The target is subunit 1 of molybdopterin converting factor from Acinetobacter, a small sulfur carrier in molybdenum cofactor synthesis. Its site is a stretch of largely hydrophobic beta strands bordered by loops with acidic side chains.

Target sequence: MFSIDVVAFGKISEYLPESFELKIDTQDESITINQALKMIATHYPTAVQALDKCACAIEDKIVTRKDTISKSDQLVLLSPVAGG

The binder is a nanobody, starting from this sequence: QVQLVESGGGSVQAGGSLRLSCAASGYTSGVYLYGWFRQAPGKEREGVAALFTRSGFRYYADSVKGRFTVSLDNAKNTVYLQMNSLKPEDTALYYCAAFIRSAARRSPDDPRNYWGQGTQVTVSA

Computed backbone of the complex, before any changes:
Amino acid sequence: MFSIDVVAFGKISEYLPESFELKIDTQDESITINQALKMIATHYPTAVQALDKCACAIEDKIVTRKDTISKSDQLVLLSPVAGG
Amino acid sequence: QVQLVESGGGSVQAGGSLRLSCAASGYTSGVYLYGWFRQAPGKEREGVAALFTRSGFRYYADSVKGRFTVSLDNAKNTVYLQMNSLKPEDTALYYCAAFIRSAARRSPDDPRNYWGQGTQVTVSA
């Protein structure tokens, strides 16, 4: 089990807290961003559409959903992003 | 270890402009992101602008895009929020926040983010 911090910008703040800790129940040292977003959606189901439209960063690096995130990383959600 | 002091708030009529300042002091070299957040009475706090310090990338919420501009003066360690074409809906307490890289923290107990006291912006019709 490890934790990451999440901070969110944009209208997604209507569906989840702008800052919170996500606890990840795994024996692995990391999970993918896609897995992290699914866990967030489980805790905040009304955020599903906003999470589908978000761009993600690990601290100062923009990442994709196939990238991984590890213990004590900070996930930045930017939602919505351009695409409609 | 980072202190943030907002200023520049006040009252203005719709269509007007204000520039908020956020003076940062302390261990600012560890900051990877400066954010502007606002909270209107009875509403959730919303992150409206973000500036990533290394790349210079900026994000704006749709509600303010095209009207607000975030910037950083590295020499003064001051973050600005230029707010143009203000609307009554922009009335809120505005906060500046600084987010610290994990590698820059000295202890697990050190905060990952720091917040200012807030500055009030009131836009009248």

Numbering runs sequentially along each chain, without an antibody scheme. All structures and binding effects here are computed estimates that only experiments could confirm. Each candidate is built on, and compared with, the working design, the best so far. Mutations are always in the binder, and the residues they touch are the target's.

What happens with Y32M/F52Y/Y59F/R112S? In CDR1, Tyr32 rests against Glu59, Asp60, Gln74 and Val76. In CDR2, Phe52 covers Ala57, Asp60 and Leu78, while Tyr59 lies over Phe9, Gly10, Leu78 and Val81 and hydrogen-bonds to the backbone of Ser79 and Pro80. In CDR3, Arg112 forms a salt bridge with Asp5. Predicted affinity is much lower. No reliable binding arrangement emerges, perhaps because polar anchors are stripped from both ends of the site.

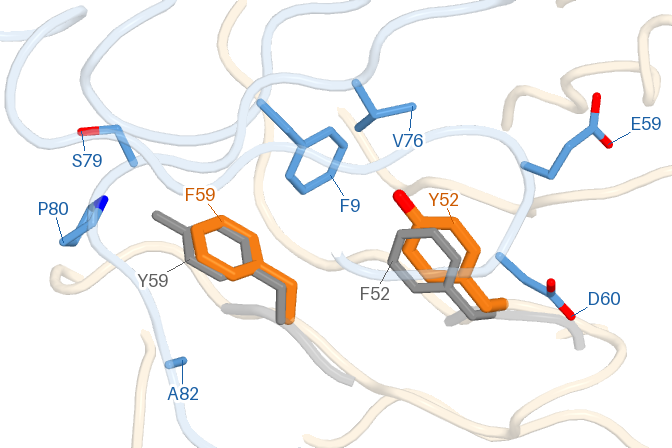
Binder mutations Y59F and F52Y near target Phe9, Asp60 and Ser79, with old side chains gray, new ones orange and target residues blue. The close-ups each come from a single predicted structure, whose polar contacts are dashed; the description keeps to bonds found in a majority of the models.

What about F52K/R54L, within CDR2? Phe52 sits against Ala57 and Leu78, and Arg54 pairs with Asp60. The combination is predicted to be strongly deleterious. The model cannot place the binder with confidence. Lysine probably suits the nonpolar patch poorly, and leucine cannot form the salt bridge.

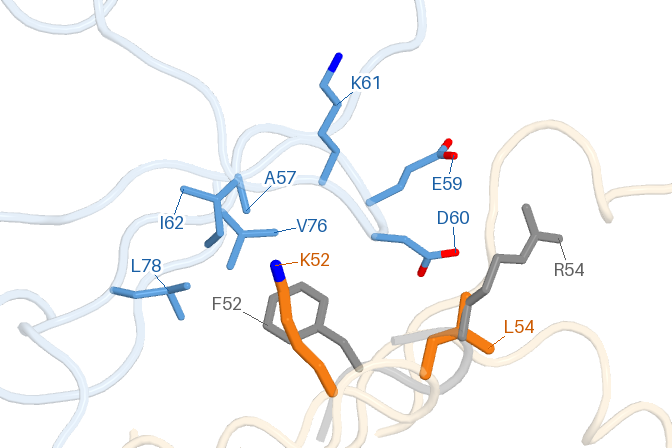
F52K and R54L near target Ala57, Asp60 and Leu78.

How does Y32F/F57M/I100W/R101W fare? Tyr32 touches Asp60 among others, Phe57 in CDR2 grazes Leu78, Ile100 in CDR3 bonds to Gln74 through its backbone, and Arg101 brushes Glu59, Asp60 and Gln74. Predicted affinity is lower. Trp100 keeps the backbone bond, Met57 reaches Ile62, and Trp101 leans on Glu59 and Asp60. However, Phe32 leaves Asp60, and the binder's Arg54 loses its salt bridge there. Added bulk seems a poor trade for polar pairing at this acidic loop.

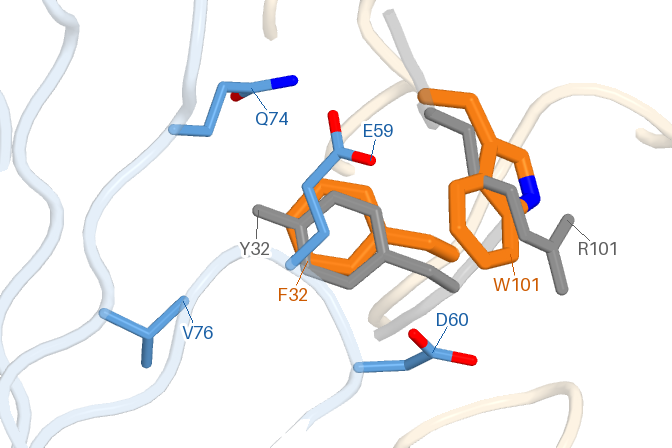
Y32F and R101W beside target Glu59, Asp60, Gln74 and Val76.

Where does Y32K/F99I lead? Tyr32 spans the acidic loop and Val76, and Phe99 in CDR3 rests on Val7. The result is much lower predicted affinity, with no dependable model of the complex. Lysine might seem a match for Glu59 and Asp60, but losing both rings probably leaves the hydrophobic strands poorly covered.

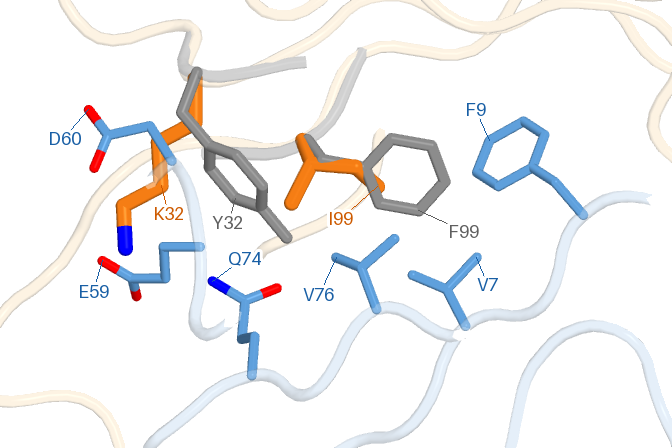
Y32K and F99I, laid onto the earlier design's pose, near target Val7, Glu59 and Val76.

What does L33I/F52L/F57L/Y59F do? Leu33 in CDR1 touches Phe9 and Val76, while Phe52, Phe57 and Tyr59 all border Leu78. These mutations are predicted to be highly deleterious. The binding position becomes uncertain. Every replacement is hydrophobic, so shape or the tyrosine hydroxyl likely matters as well.

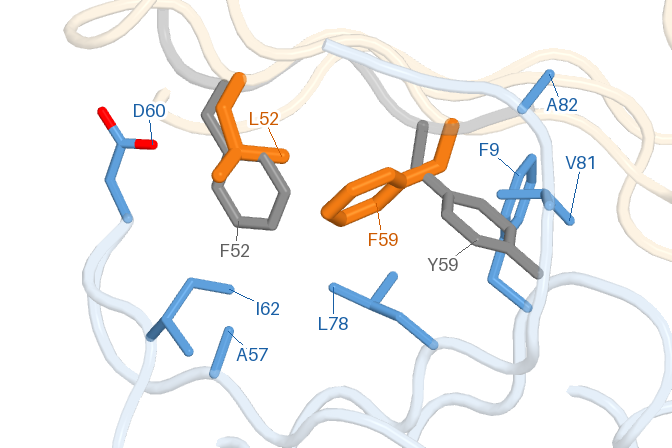
Y59F and F52L near target Phe9, Ala57 and Leu78.

And L33Y/Y59A? Leu33 and Tyr59 both contact Phe9. Predicted affinity falls sharply, and no trustworthy complex is found. Tyrosine may crowd the space that leucine fills, while alanine gives up both a ring and its hydrogen bonds.

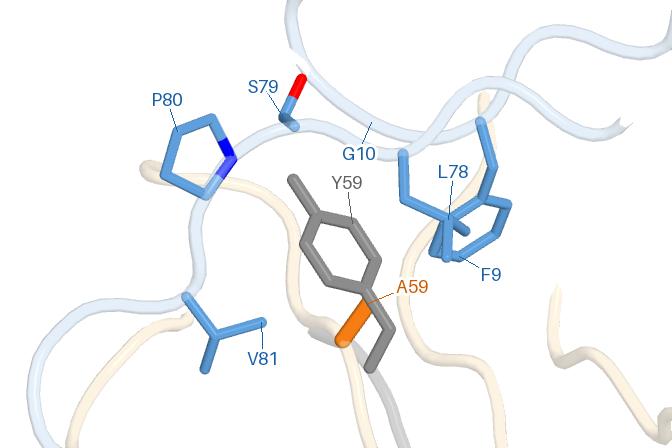
Y59A beside target Phe9, Leu78, Ser79 and Pro80.

What comes of Y59H/R101H? Tyr59 stretches from Phe9 to Val81, whereas Arg101 only skims the acidic loop and Gln74. This pair is predicted to be deleterious. His101 touches Asp60, but His59 retains only Leu78. The smaller, more polar ring apparently cannot cover the patch and reach the target's backbone.

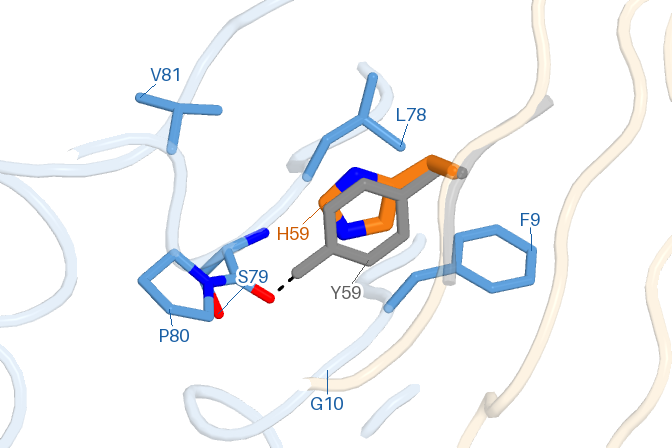
Y59H near target Phe9, Leu78 and Ser79.

How about I100P/S102R/P111K/R112Y, all in CDR3? Ile100 bonds to Gln74 through its backbone, Ser102 hydrogen-bonds to Glu59 and Ser72, Pro111 has no lasting contact, and Arg112 pairs with Asp5 and touches Ser72 and Gln74. Predicted affinity is higher, and this becomes the working design. Arg102 keeps a backbone bond to Glu59 and adds a salt bridge with Asp73. Tyr112 lies against Asp5 and Ser72, its backbone bonding to Gln74, while Pro100 and Lys111 make no steady contact. The binder's Tyr32 also gains a hydrogen bond to Gln74. The rearranged polar network may outweigh the lost Asp5 salt bridge, though no single mutation can take the credit.

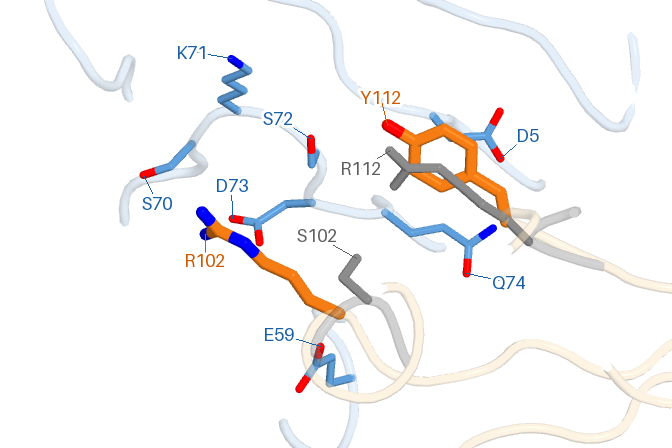
R112Y and S102R among target Asp5, Glu59, Ser72, Asp73 and Gln74.

What follows from Y32I/A50V/R54Q/Y112T? Tyr32 and Tyr112 both bond to Gln74, Ala50 in CDR2 touches Phe9, and Arg54 pairs with Asp60. The set is predicted to be strongly deleterious. Ile32 keeps only Glu59, and Gln54 meets Asp60 without a salt bridge. Val50 still touches Phe9, and Thr112 stays on Asp5 and bonds to Ser19. Both Gln74 bonds disappear, as does the backbone bond between the binder's Gly47 and the target's Gly10, suggesting a widely loosened interface.

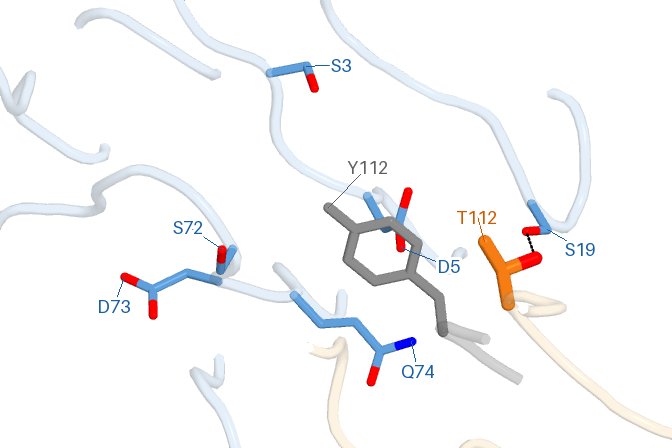
Y112T near target Asp5, Ser19, Ser72 and Gln74.

What is the effect of F52Y/Y59N/A103V/R105H? Phe52 and Tyr59 share Leu78, while in CDR3 Ala103 grazes Glu59 and Arg105 bonds to the backbone of Ser72. Predicted affinity is far lower. With no credible placement to inspect, the cause is uncertain, but losing the Tyr59 ring is a reasonable suspect.

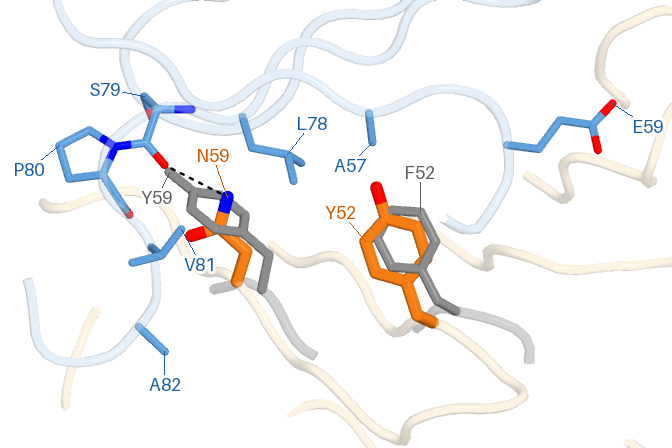
Y59N and F52Y near target Ala57, Leu78 and Ser79.

How does Y32F/R54K/Y112R/N113S compare? Tyr32 and Tyr112 hold Gln74, Arg54 pairs with Asp60, and Asn113 in CDR3 lightly meets Asp5, Ser19 and Gln74. It comes out with much lower predicted affinity. Arg112 regains the Asp5 salt bridge, but neither it nor Phe32 hydrogen-bonds to Gln74. Lys54 touches Asp60 without a salt bridge, and Ser113 has no steady partner. Keeping a charge evidently need not preserve its pairing.

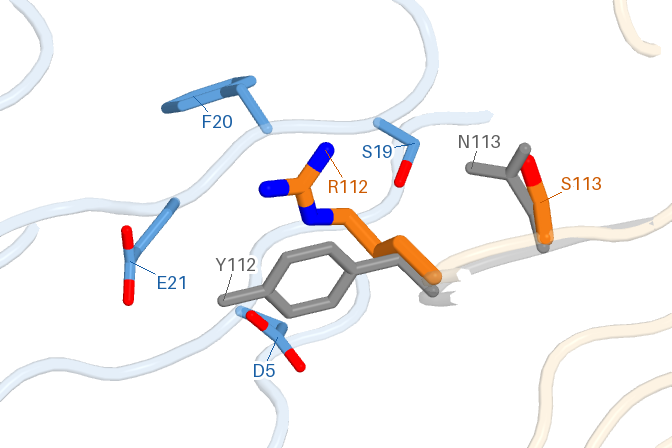
Y112R and N113S near target Asp5, Ser19 and Phe20, with the old binder laid onto the new pose.

What about Y32F/Y59W/R102G/R105T? Tyr32 bonds to Gln74, Tyr59 to the Ser79 backbone, Arg102 to Glu59 and Asp73, and Arg105 to the Ser72 backbone. Together these mutations are predicted to be very deleterious. Phe32 and Trp59 still cover the hydrophobic strands, but all those polar links vanish, along with the binder's Arg54 salt bridge. Aromatic coverage alone seems insufficient.

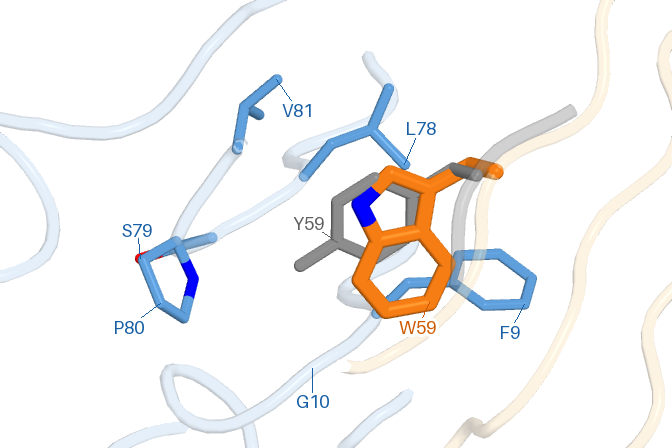
Y59W over target Phe9, Gly10 and Leu78.

Does F99L/Y112F make a difference? Phe99 rests on Val7, and Tyr112 contacts Asp5, Ser72 and Gln74. Predicted affinity drops steeply. Yet Leu99 still touches Val7, and Phe112 keeps Asp5 and the backbone bond to Gln74, losing only Ser72. These modest contact changes do not explain so large an effect.

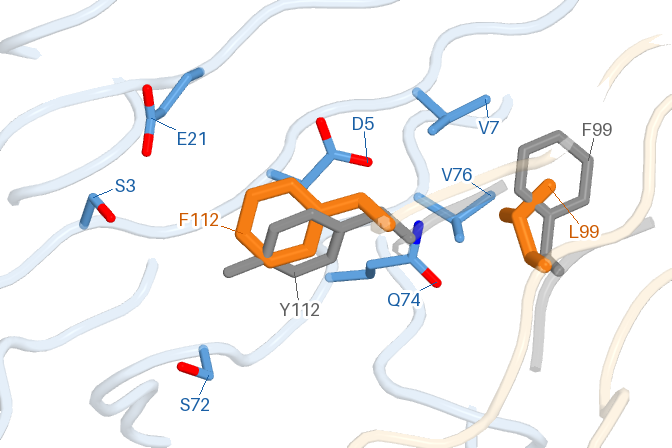
Y112F and F99L near target Asp5, Val7, Ser72 and Gln74.

Where does R58T/R102P/Y112R/N113A land? Arg58 in CDR2 has no regular partner, Arg102 links Glu59 and Asp73, Tyr112 bonds to Gln74, and Asn113 is marginal to the site. Its predicted affinity is lower. Thr58 and Ala113 make no steady contact, and Pro102 only rests against Ser72. Arg112 pairs with Asp5, which apparently cannot offset the lost Gln74 bond and the salt bridges lost at Asp60 and Asp73.

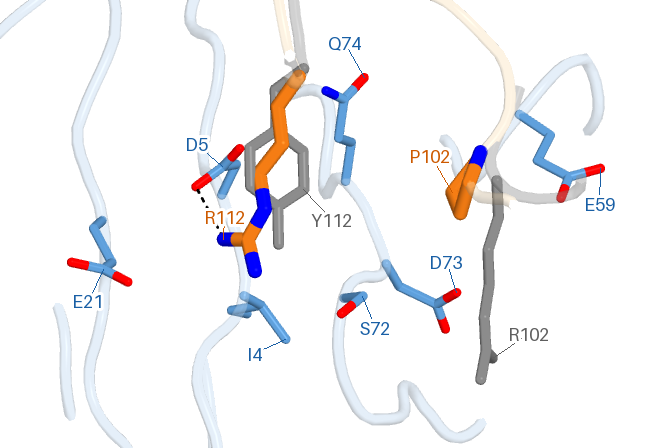
Y112R and R102P near target Asp5, Glu59, Ser72 and Asp73.

What happens with Y32N/Y59F? Tyr32 touches Glu59 and Val76 and bonds to Gln74, while Tyr59 covers Phe9 and Leu78 and bonds to Ser79. The pair is predicted to be strongly deleterious. Asn32 keeps the hydrogen bond but loses Val76, whereas Phe59 keeps the packing but loses the hydrogen bond. Each does only part of a tyrosine's job, and either loss could be responsible.

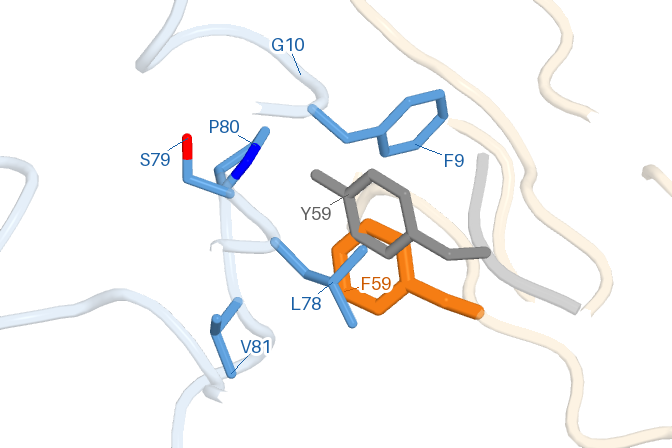
Y59F beside target Phe9, Leu78, Ser79 and Pro80.

And R102P/N113F? Arg102 engages Glu59 and Asp73, and Asn113 skims Asp5, Ser19 and Gln74. Predicted affinity is much lower. Phe113 settles against Ser19 and Pro102 against Ser72 and Gln74, while the binder's Arg105 lets go of Ser72. Proline has neither a charge nor a backbone NH, which plausibly explains the loss of both Arg102 interactions.

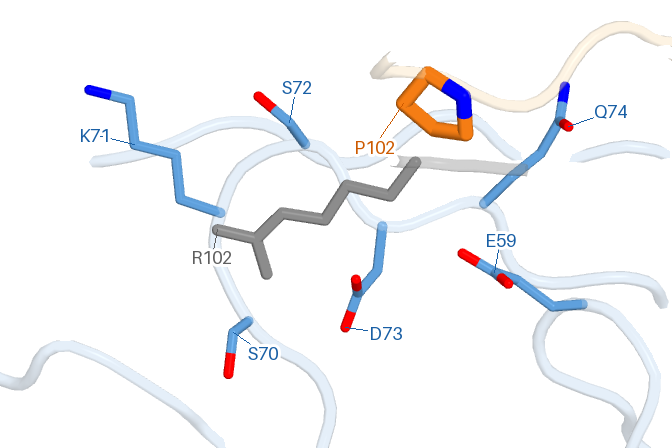
R102P near target Glu59, Ser72, Asp73 and Gln74.

What does S107R/D109G do? Neither Ser107 nor Asp109, both in CDR3, has a lasting contact with the target. The change is predicted to be beneficial and is carried forward. The new residues make no steady contact either, although the binder's Tyr112 now also lies against Gln74. Added positive charge may suit the acidic site, or glycine may help the loop settle, but the contacts cannot establish why.

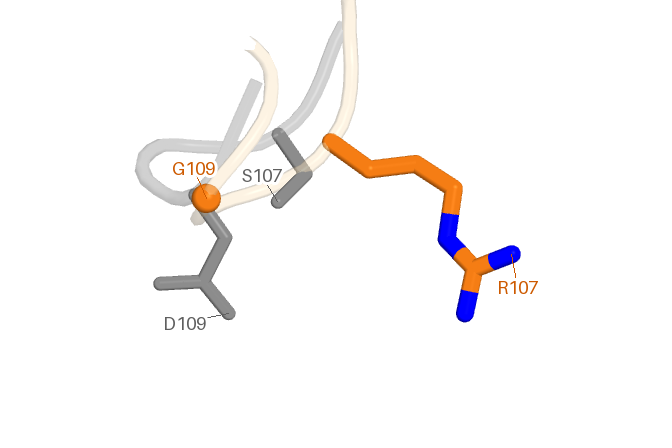
S107R and D109G, with no target residue close enough to be drawn.

This candidate is the best overall. It carries I100P/S102R/S107R/D109G/P111K/R112Y, with a confidently modelled interface and much higher predicted affinity than the start.

Final sequence: QVQLVESGGGSVQAGGSLRLSCAASGYTSGVYLYGWFRQAPGKEREGVAALFTRSGFRYYADSVKGRFTVSLDNAKNTVYLQMNSLKPEDTALYYCAAFPRRAARRRPGDKYNYWGQGTQVTVSA

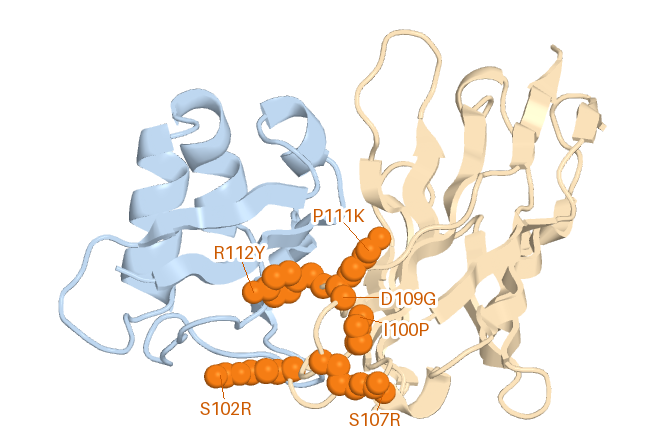
The whole final complex, with the target pale blue, the binder pale orange and side chains that differ from the start as orange spheres.

So what does this target want? The predictions favor hydrophobic cover for its Val7, Phe9, Ala57 and Val76, supplied by the binder's Leu33, Phe37, Ala50, Phe52 and Phe99. They favor tyrosines at binder positions 32 and 59, where a ring packs and a hydroxyl can hydrogen-bond, and at 112, beside the target's Asp5, Ser72 and Gln74. Around the rim, they favor arginines at 45, 54 and 102, paired with the target's Glu18, Asp60 and Asp73, plus backbone links from Gly47 to target Gly10 and from the Arg105 side chain to target Ser72.

The predictions argue against shrinking the central aromatics, removing tyrosine hydroxyls, or trading away rim salt bridges for extra packing. Since every candidate combines mutations, these preferences for individual positions remain inferences. Both predicted gains come from remodelling CDR3 and making it more positive, with CDR1, CDR2 and the framework left intact.